The target is a DUF721 domain-containing protein from Desulfatirhabdium butyrativorans: MAEPVSIGSLIDRFMRDCRREPPTLLARICECWPQIVGEEAALEAKPSAIKGGLLLVHVSSPVWVHHLHFQKQDILERIQQTAGTLAALKDIKFKIGPV

The starting binder is a minibinder of three helices: SKEELKILILFVDFLIERNYKRLKKKLEKSDDFTAEEKKEIPYSVHKRNKKRLQKIKEDYLDEDDEVIYNRLKGIVVDLMETEEIFLN

Predicted complex (target, then binder):
């Protein structure tokens, strides 16, 4: 039954393609990042990964690490409001890294 | 093809509804969420995803098939992330 309109094979291929994509929560946070942290901060910091409820954010300089760390609770709240209210994040870690 | 995209749209609609029911059930059993969160989190996730799918339904005849395919993937990846975070 190698018919191009096979619903089963279409769905199987589609689901395989979806499994290759990065997590949507991280992607959504990245899309909304300027609204979450502000345009200026978004130039200096980039979400990198989510693991176990921890959002890792790479930051360009120690000054920006300190600034963003001070705002951590506000940033968490805005993530929940802007990127979706999944309540999955428990904490954010800011580290010097590629931006 | 547009016919294949229509099939995928219906499938993604089914996944959104299944995810909503599963998320509601899982959160109702959890001690880690407030009564407000148990109500609002499933609702807001569902509403957002349905709105995204509705926009795709309005656009898919006028946009490139690959663009629509990738937009549908985005919704499903979001649903899978929800399942990883809340249901497993």
């Amino acid at each position: 039954m190698a018919e191009p309109v096979s619903i089963g094979s279409l769905i199987d291929r589609f689901m395989r393609d979806c499994r290759r994509e990065p997590p949507t929560l991280l992607a959504r946070i990245c899309e909304c990042w300027p609204q979450i942290v502000g345009e200026e901060a978004a130039l200096e910091a980039k979400p990198s990964a989510i693991k176990g409820g921890l959002l890792l954010v790479h930051v360009s300089s120690p000054v920006w690490v300190h600034h963003l760390h001070f705002q951590k609770q506000d940033i968490l709240e805005r993530i929940q409001q802007t990127a979706g209210t999944l309540a999955a994040l428990k904490d954010i870690k800011f580290k010097i890294g590629p931006v | 093809s547009k016919e294949e995209l229509k099939i995928l749209i219906l499938f993604v609609d089914f996944l959104i509804e299944r995810n909503y029911k599963r998320l509601k059930k899982k959160l109702e059993k959890s001690d880690d969420f407030t009564a407000e969160e148990k109500k609002e989190i499933p609702y807001s996730v569902h509403k957002r995803n349905k709105k995204r799918l509705q926009k795709i339904k309005e656009d898919y005849l006028d946009e490139d098939d690959e663009v629509i395919y990738n937009r549908l993937k985005g919704i499903v990846v979001d649903l899978m992330e929800t399942e990883e975070i809340f249901l497993n």

The site spans a helical stretch of the target from I7 to R28, a strand and turn from I50 to G53, and a loop from T85 to K90. All structures and binding changes here come from a prediction model, with nothing measured. Each step makes swaps in the baseline, the best design so far. At first that is the starting binder, which the model cannot place on the target with confidence.

What happens with I41L in helix 2 and D78L in helix 3? Predicted binding is about the same. Trading a charge for leucine adds hydrophobic surface, but the binder's placement remains uncertain.

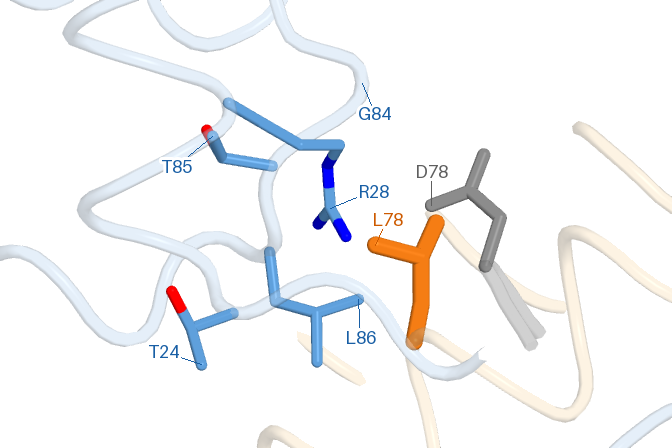
D78L near target T24, R28 and L86, with old side chains gray, new ones orange and target residues blue in all close-ups. Throughout, dashed lines are the polar contacts of just the one model drawn; the discussion ignores those that don't recur across predictions.

How does the binder fare with E4N in helix 1 and E40Q and R52H in helix 2? It ranks about level. N4 lies against target L10, while Q40 and H52 find no lasting partner.

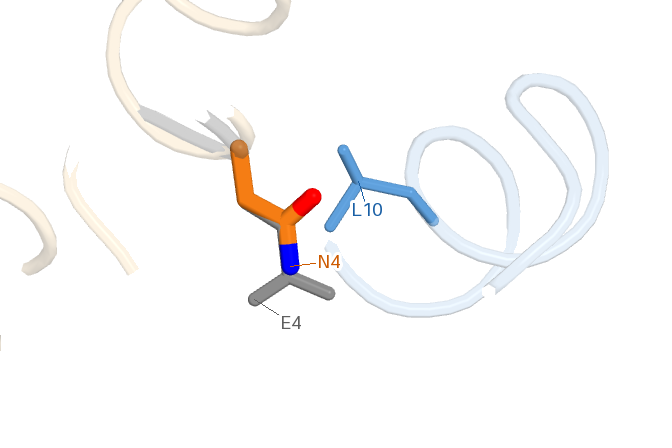
E4N beside target L10, with the old binder overlaid on the new pose.

What about E4I, with S44D and R48K in helix 2? Expected affinity hardly moves, and there is no reliable pose to interpret.

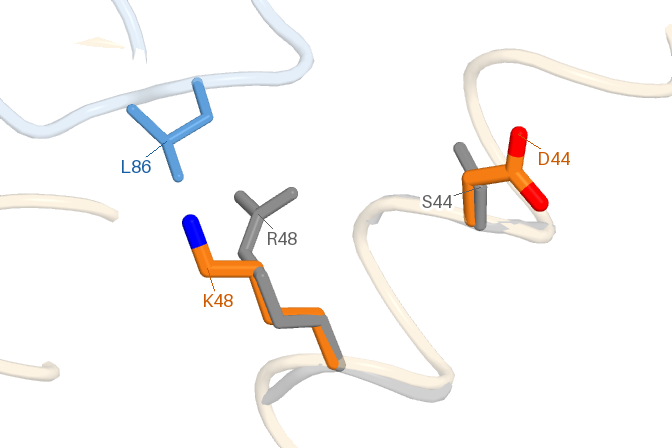
R48K and S44D near target L86, with the old binder overlaid on the new pose.

What follows from D62G in helix 2 and V77K in helix 3? The ranking is again much the same, and the placement still unresolved.

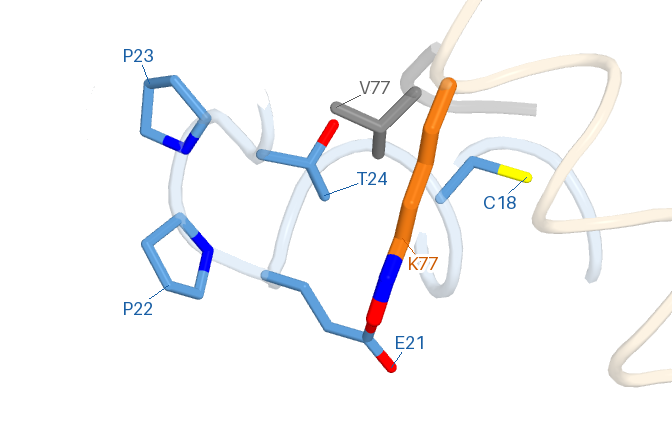
V77K near target C18, E21 and T24.

What do E40D and, in helix 3, K73I do? They leave predicted binding about where it was. I73 rests against target F14 and C18, suitable company for a hydrophobic side chain, while D40 makes no consistent contact. The starting binder remains the baseline.

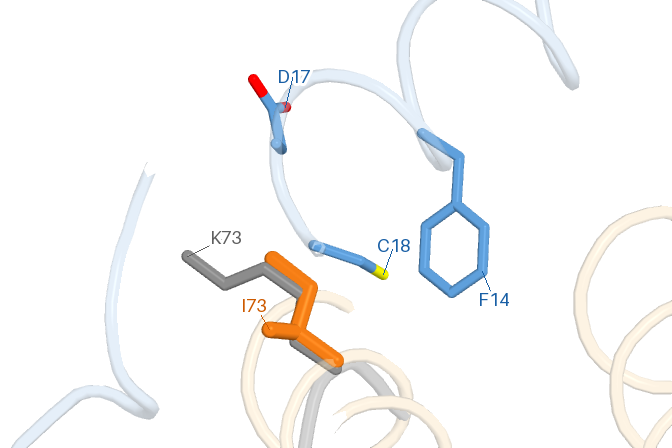
K73I beside target F14, D17 and C18, with the old binder overlaid on the new pose.

How do R48K, R52K and, in helix 3, M80F turn out? This variant is a better predicted binder and becomes the baseline. A defined pose emerges, with F80 against target M15, C18 and R19, K48 hydrogen-bonding to the backbone of target L86, and K52 grazing that leucine. The aromatic ring may anchor the helix, since R48K made no evident difference in an earlier combination, but no swap is tested alone.

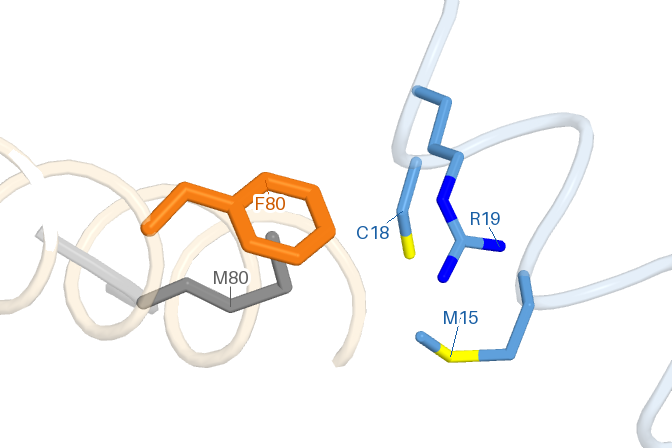
M80F beside target M15, C18 and R19.

What comes of E4M together with Y69M and I85L in helix 3? The binder is predicted to bind worse, and its pose becomes uncertain. In the baseline, E4 touches target L10, and Y69 lies against target F14 while hydrogen-bonding to D17, a bond methionine cannot replace. Binder I85 nestles among target L25, I50 and L89, with backbone hydrogen bonds to G52 and G53. Disturbing either helix 3 position could explain the decline.

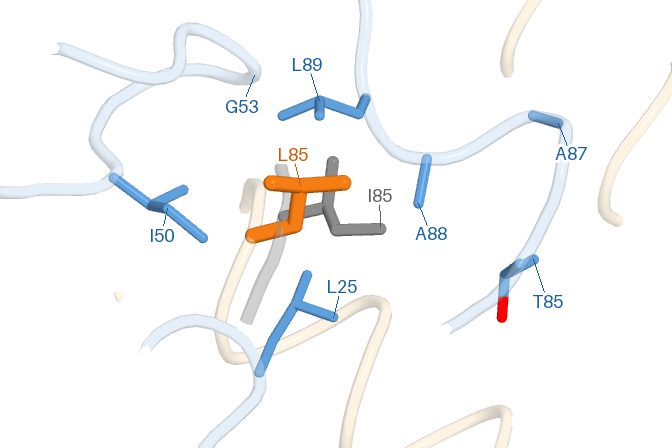
I85L among target L25, I50, G53 and L89.

What is the effect of E81L and I85V, both in helix 3? The pair is expected to reduce affinity, and the model can no longer place the binder reliably. E81 had a salt bridge with target R28 and hydrogen bonds to target T85 and the L86 backbone. Leucine's side chain can make none of these, a plausible cause, though the smaller V85 arrives with it.

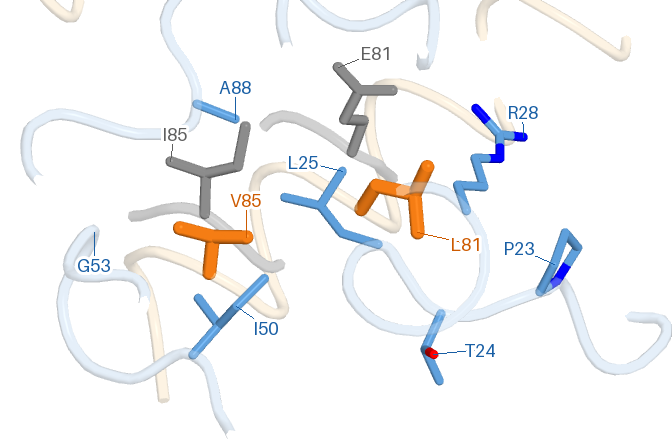
I85V and E81L near target L25, R28, I50 and G53.

How does the model judge F33G, in the loop before helix 2, with E84M in helix 3? It finds binding less likely. F33 lay against target G52 and K90, and E84 hydrogen-bonded to the backbone of target L25 and L26. Neither replacement keeps a stable contact. The pose shifts, and binder D32 and E37 also lose hold of target K90.

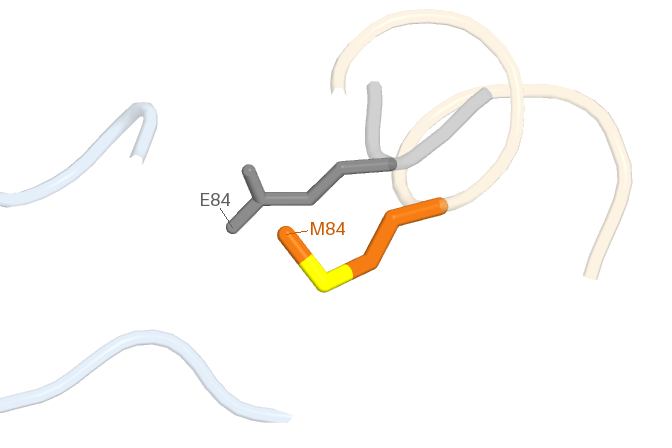
E84M, with the old binder overlaid on the new pose and no target residue close enough to draw.

Where do E4R and, in helix 2, E37K leave the design? It ranks worse. R4 still touches target L10, but K37 gives up the salt bridge to target K90, probably because like charges repel. Binder E81 also loses its hydrogen bond to target T85, and binder I85 its contact with target L89.

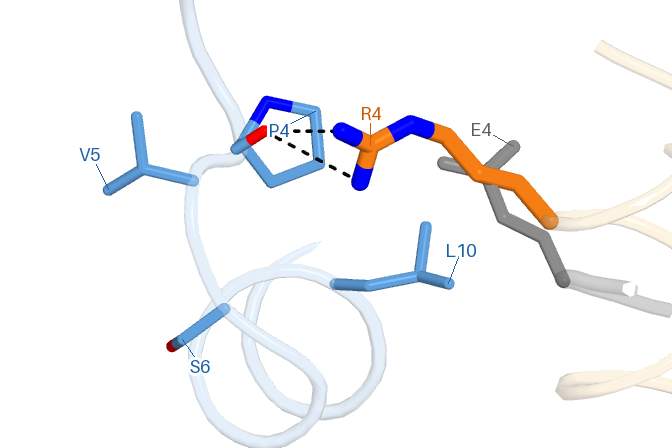
E4R near target P4, V5, S6 and L10.

What happens with K48E and I85T? The result is a poorer predicted binder with no dependable pose. Glutamate cannot donate the hydrogen bond K48 gave to the backbone of target L86, and threonine brings a hydroxyl to a hydrophobic pocket. Either could be responsible.

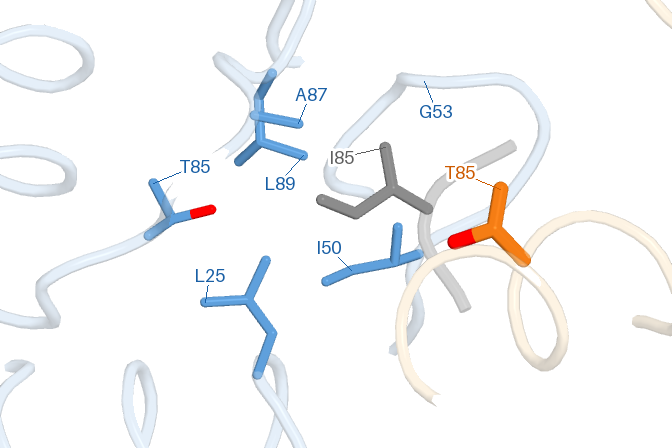
I85T near target L25, I50 and L89, with the variant overlaid on the earlier design's pose.

What about N49L in helix 2, with D65Y and I85V in helix 3? These swaps are expected to enhance affinity, and all three enter the baseline. Where N49 and D65 had no regular partners, L49 meets target L86 and Y65 brushes target L10 and R13. V85 loses target L25 but keeps I50, L89 and both backbone bonds. Valine is thus tolerated, which points to E81L as the likelier problem in the earlier pair.

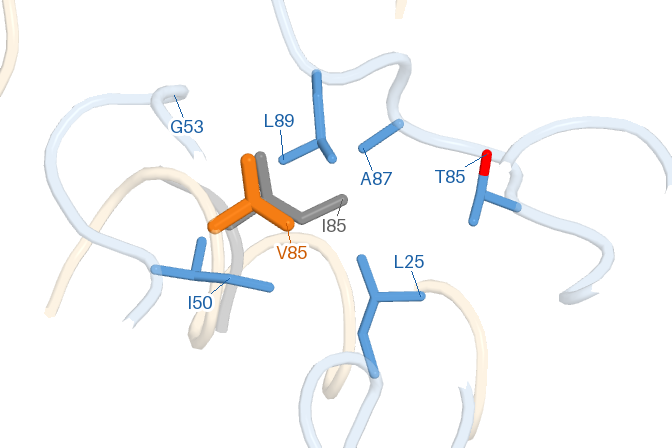
I85V among target L25, I50, G53 and L89.

How do F11Y in helix 1 and Y65H compare? Predicted binding is essentially unchanged, so the baseline stays. Y11 keeps target I11 and M15 but loses F14, and H65 drops the light contacts of Y65. Binder E37 and N88 each lose a contact too, at no evident cost.

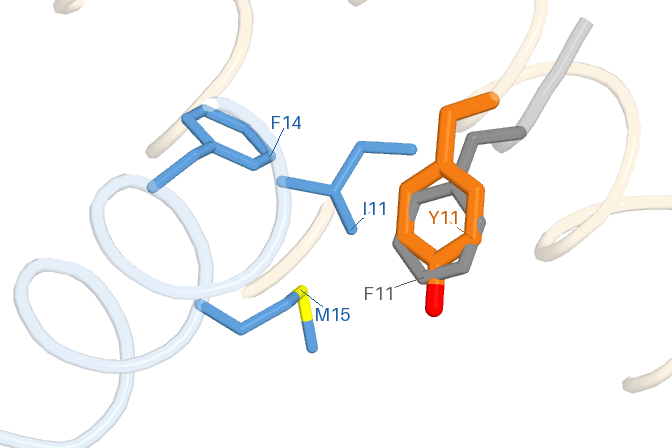
F11Y beside target I11, F14 and M15.

What results from I7Y in helix 1, K48F, and N88W at the binder's tail? The design ranks far worse. Y7 keeps target I7 but loses L10, and F48 touches target L86 as K48 did. W88 trades a hydrogen bond to the backbone of target I50 for contact with K51 and G52. Three bulky rings may crowd the interface, but the contacts do not explain so large a fall.

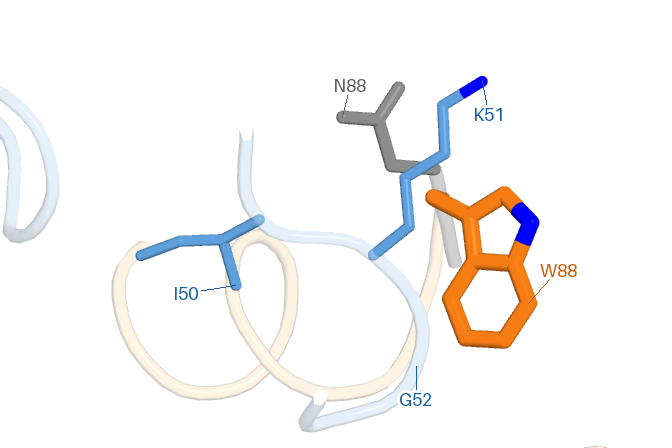
N88W beside target I50, K51 and G52.

What do F11N and L15K in helix 1, with L72Q in helix 3, bring? The model rates binding far less likely and finds a different pose. The original side chains together covered target I11, F14 and M15. Now N11 hydrogen-bonds to the backbone of target C18 and E21, K15 lies against F14, and Q72 only skims M15. Polar replacements seem a poor match for this hydrophobic face.

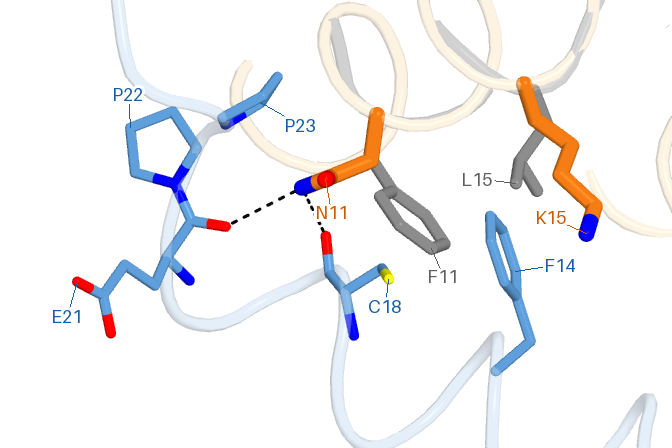
F11N and L15K near target F14, C18 and E21, with the old binder overlaid on the new pose.

How do Y69R and F80V fare? They are predicted to bind worse. R69 keeps target F14 and forms a salt bridge with D17, but the short V80 no longer reaches target M15, C18 or R19. Losing the ring at 80 is the likelier cause, although the binder's N88 hydrogen bond also disappears.

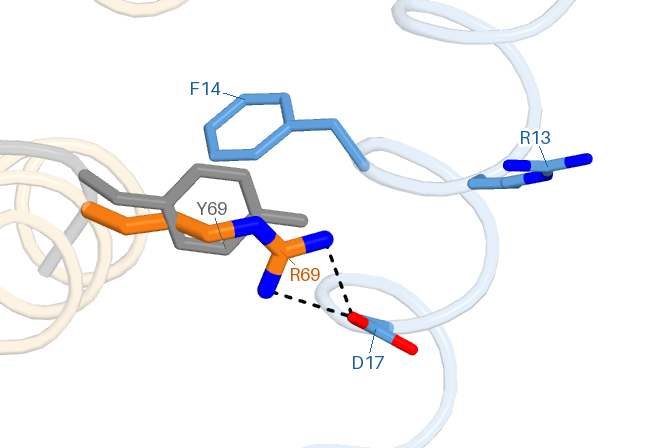
Y69R beside target R13, F14 and D17.

What is the outcome of E4Y with T82V in helix 3? The variant ranks better and becomes the baseline. Y4 touches target L10 as E4 did, and V82 grazes target L86 and A87 as T82 did. Less polar side chains may suit these neighbours, but the contacts themselves do not explain the gain.

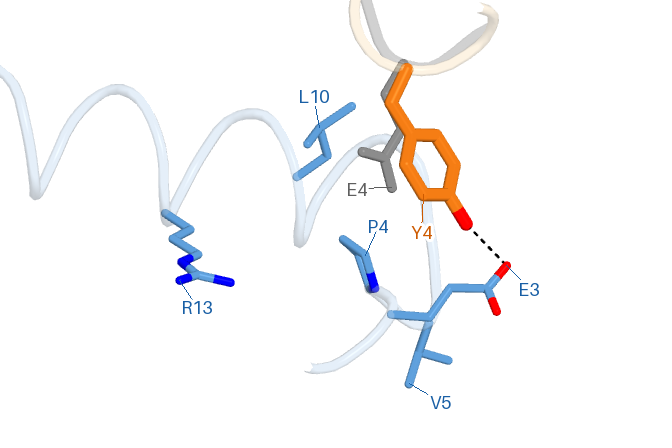
E4Y near target E3, L10 and R13.

What follows from V85A and F86W in helix 3? Expected affinity falls sharply. A85 loses target I50 and the backbone bond to G52, keeping only the bond to G53. W86 leaves target A87 for G52 and K90 while still touching G53, and the binder's N88 hydrogen bond is lost. Alanine may underfill the pocket, or tryptophan may displace the helix end.

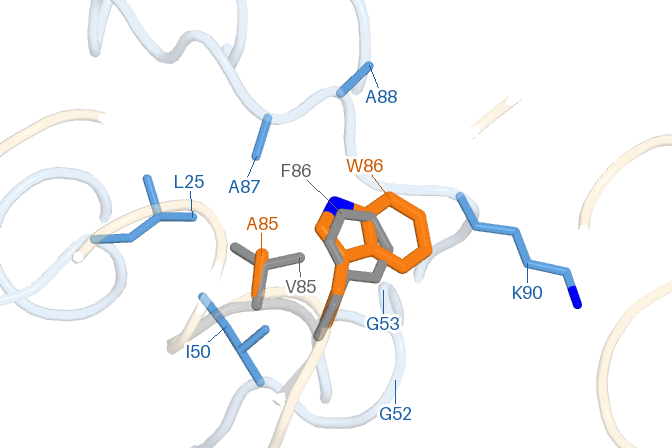
V85A and F86W near target I50, G52, G53 and K90.

How do V45I in helix 2 and E81D turn out? The design is predicted to bind better, and both swaps are kept. D81 retains the salt bridge to target R28 and hydrogen-bonds to T85, while giving up L25 and the backbone bonds to L86 and A87. I45 loses a light touch on target L86. Binder K52 now sits against that leucine and V85 against target G53 and L89, while binder F86 and N88 each shed a contact. The shorter acid may let the helix settle differently, though neither swap is isolated.

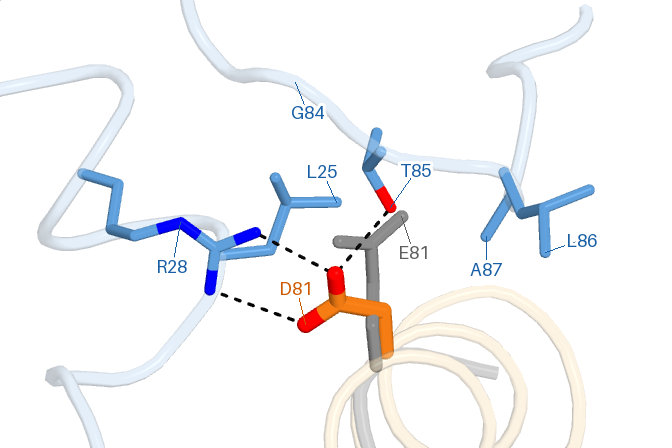
E81D near target R28, T85, L86 and A87.

This is the best design overall, ranking far above the start with a confidently predicted interface. It carries E4Y, V45I, R48K, N49L, R52K, D65Y, M80F, E81D, T82V and I85V.

Its sequence is: SKEYLKILILFVDFLIERNYKRLKKKLEKSDDFTAEEKKEIPYSIHKKLKKKLQKIKEDYLDEDYEVIYNRLKGIVVDLFDVEEVFLN

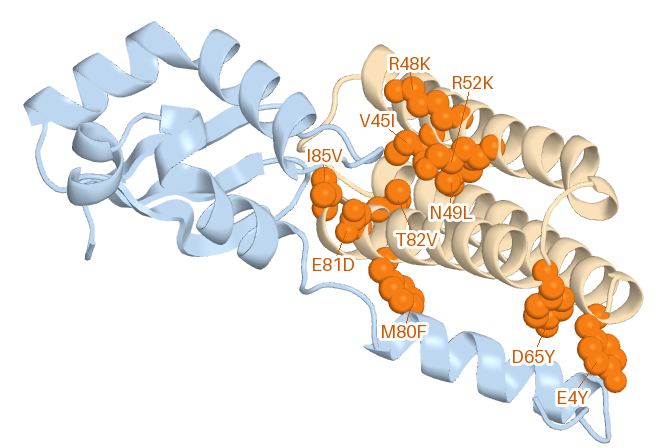
The final complex, with the target pale blue, the binder pale orange and side chains that differ from the start as orange spheres.

The predictions favor hydrophobic cover for the target's helical face from I7 to R19, supplied by binder Y4, I7, L8, F11, V12, L72, V76 and a large ring at 80, with Y69 reaching target D17. They favor valine or isoleucine at binder 85, against target I50 and L89 with its backbone bonded to G52 and G53, and aliphatic contact with target L86 from binder K48, L49 and K52. Around these patches, they favor acids at binder 37 for target K90, at 81 for target R28, and at 84 for the backbone of target L25 and L26, along with F33 beside target K90.

Because the swaps come in groups, the cautions are inferences. The predictions argue against polar residues at binder 11, 15 and 72 together, small side chains at 33 and 80, alanine or threonine at 85, removal of those acids, and added bulk at 7, 48, 86 and 88.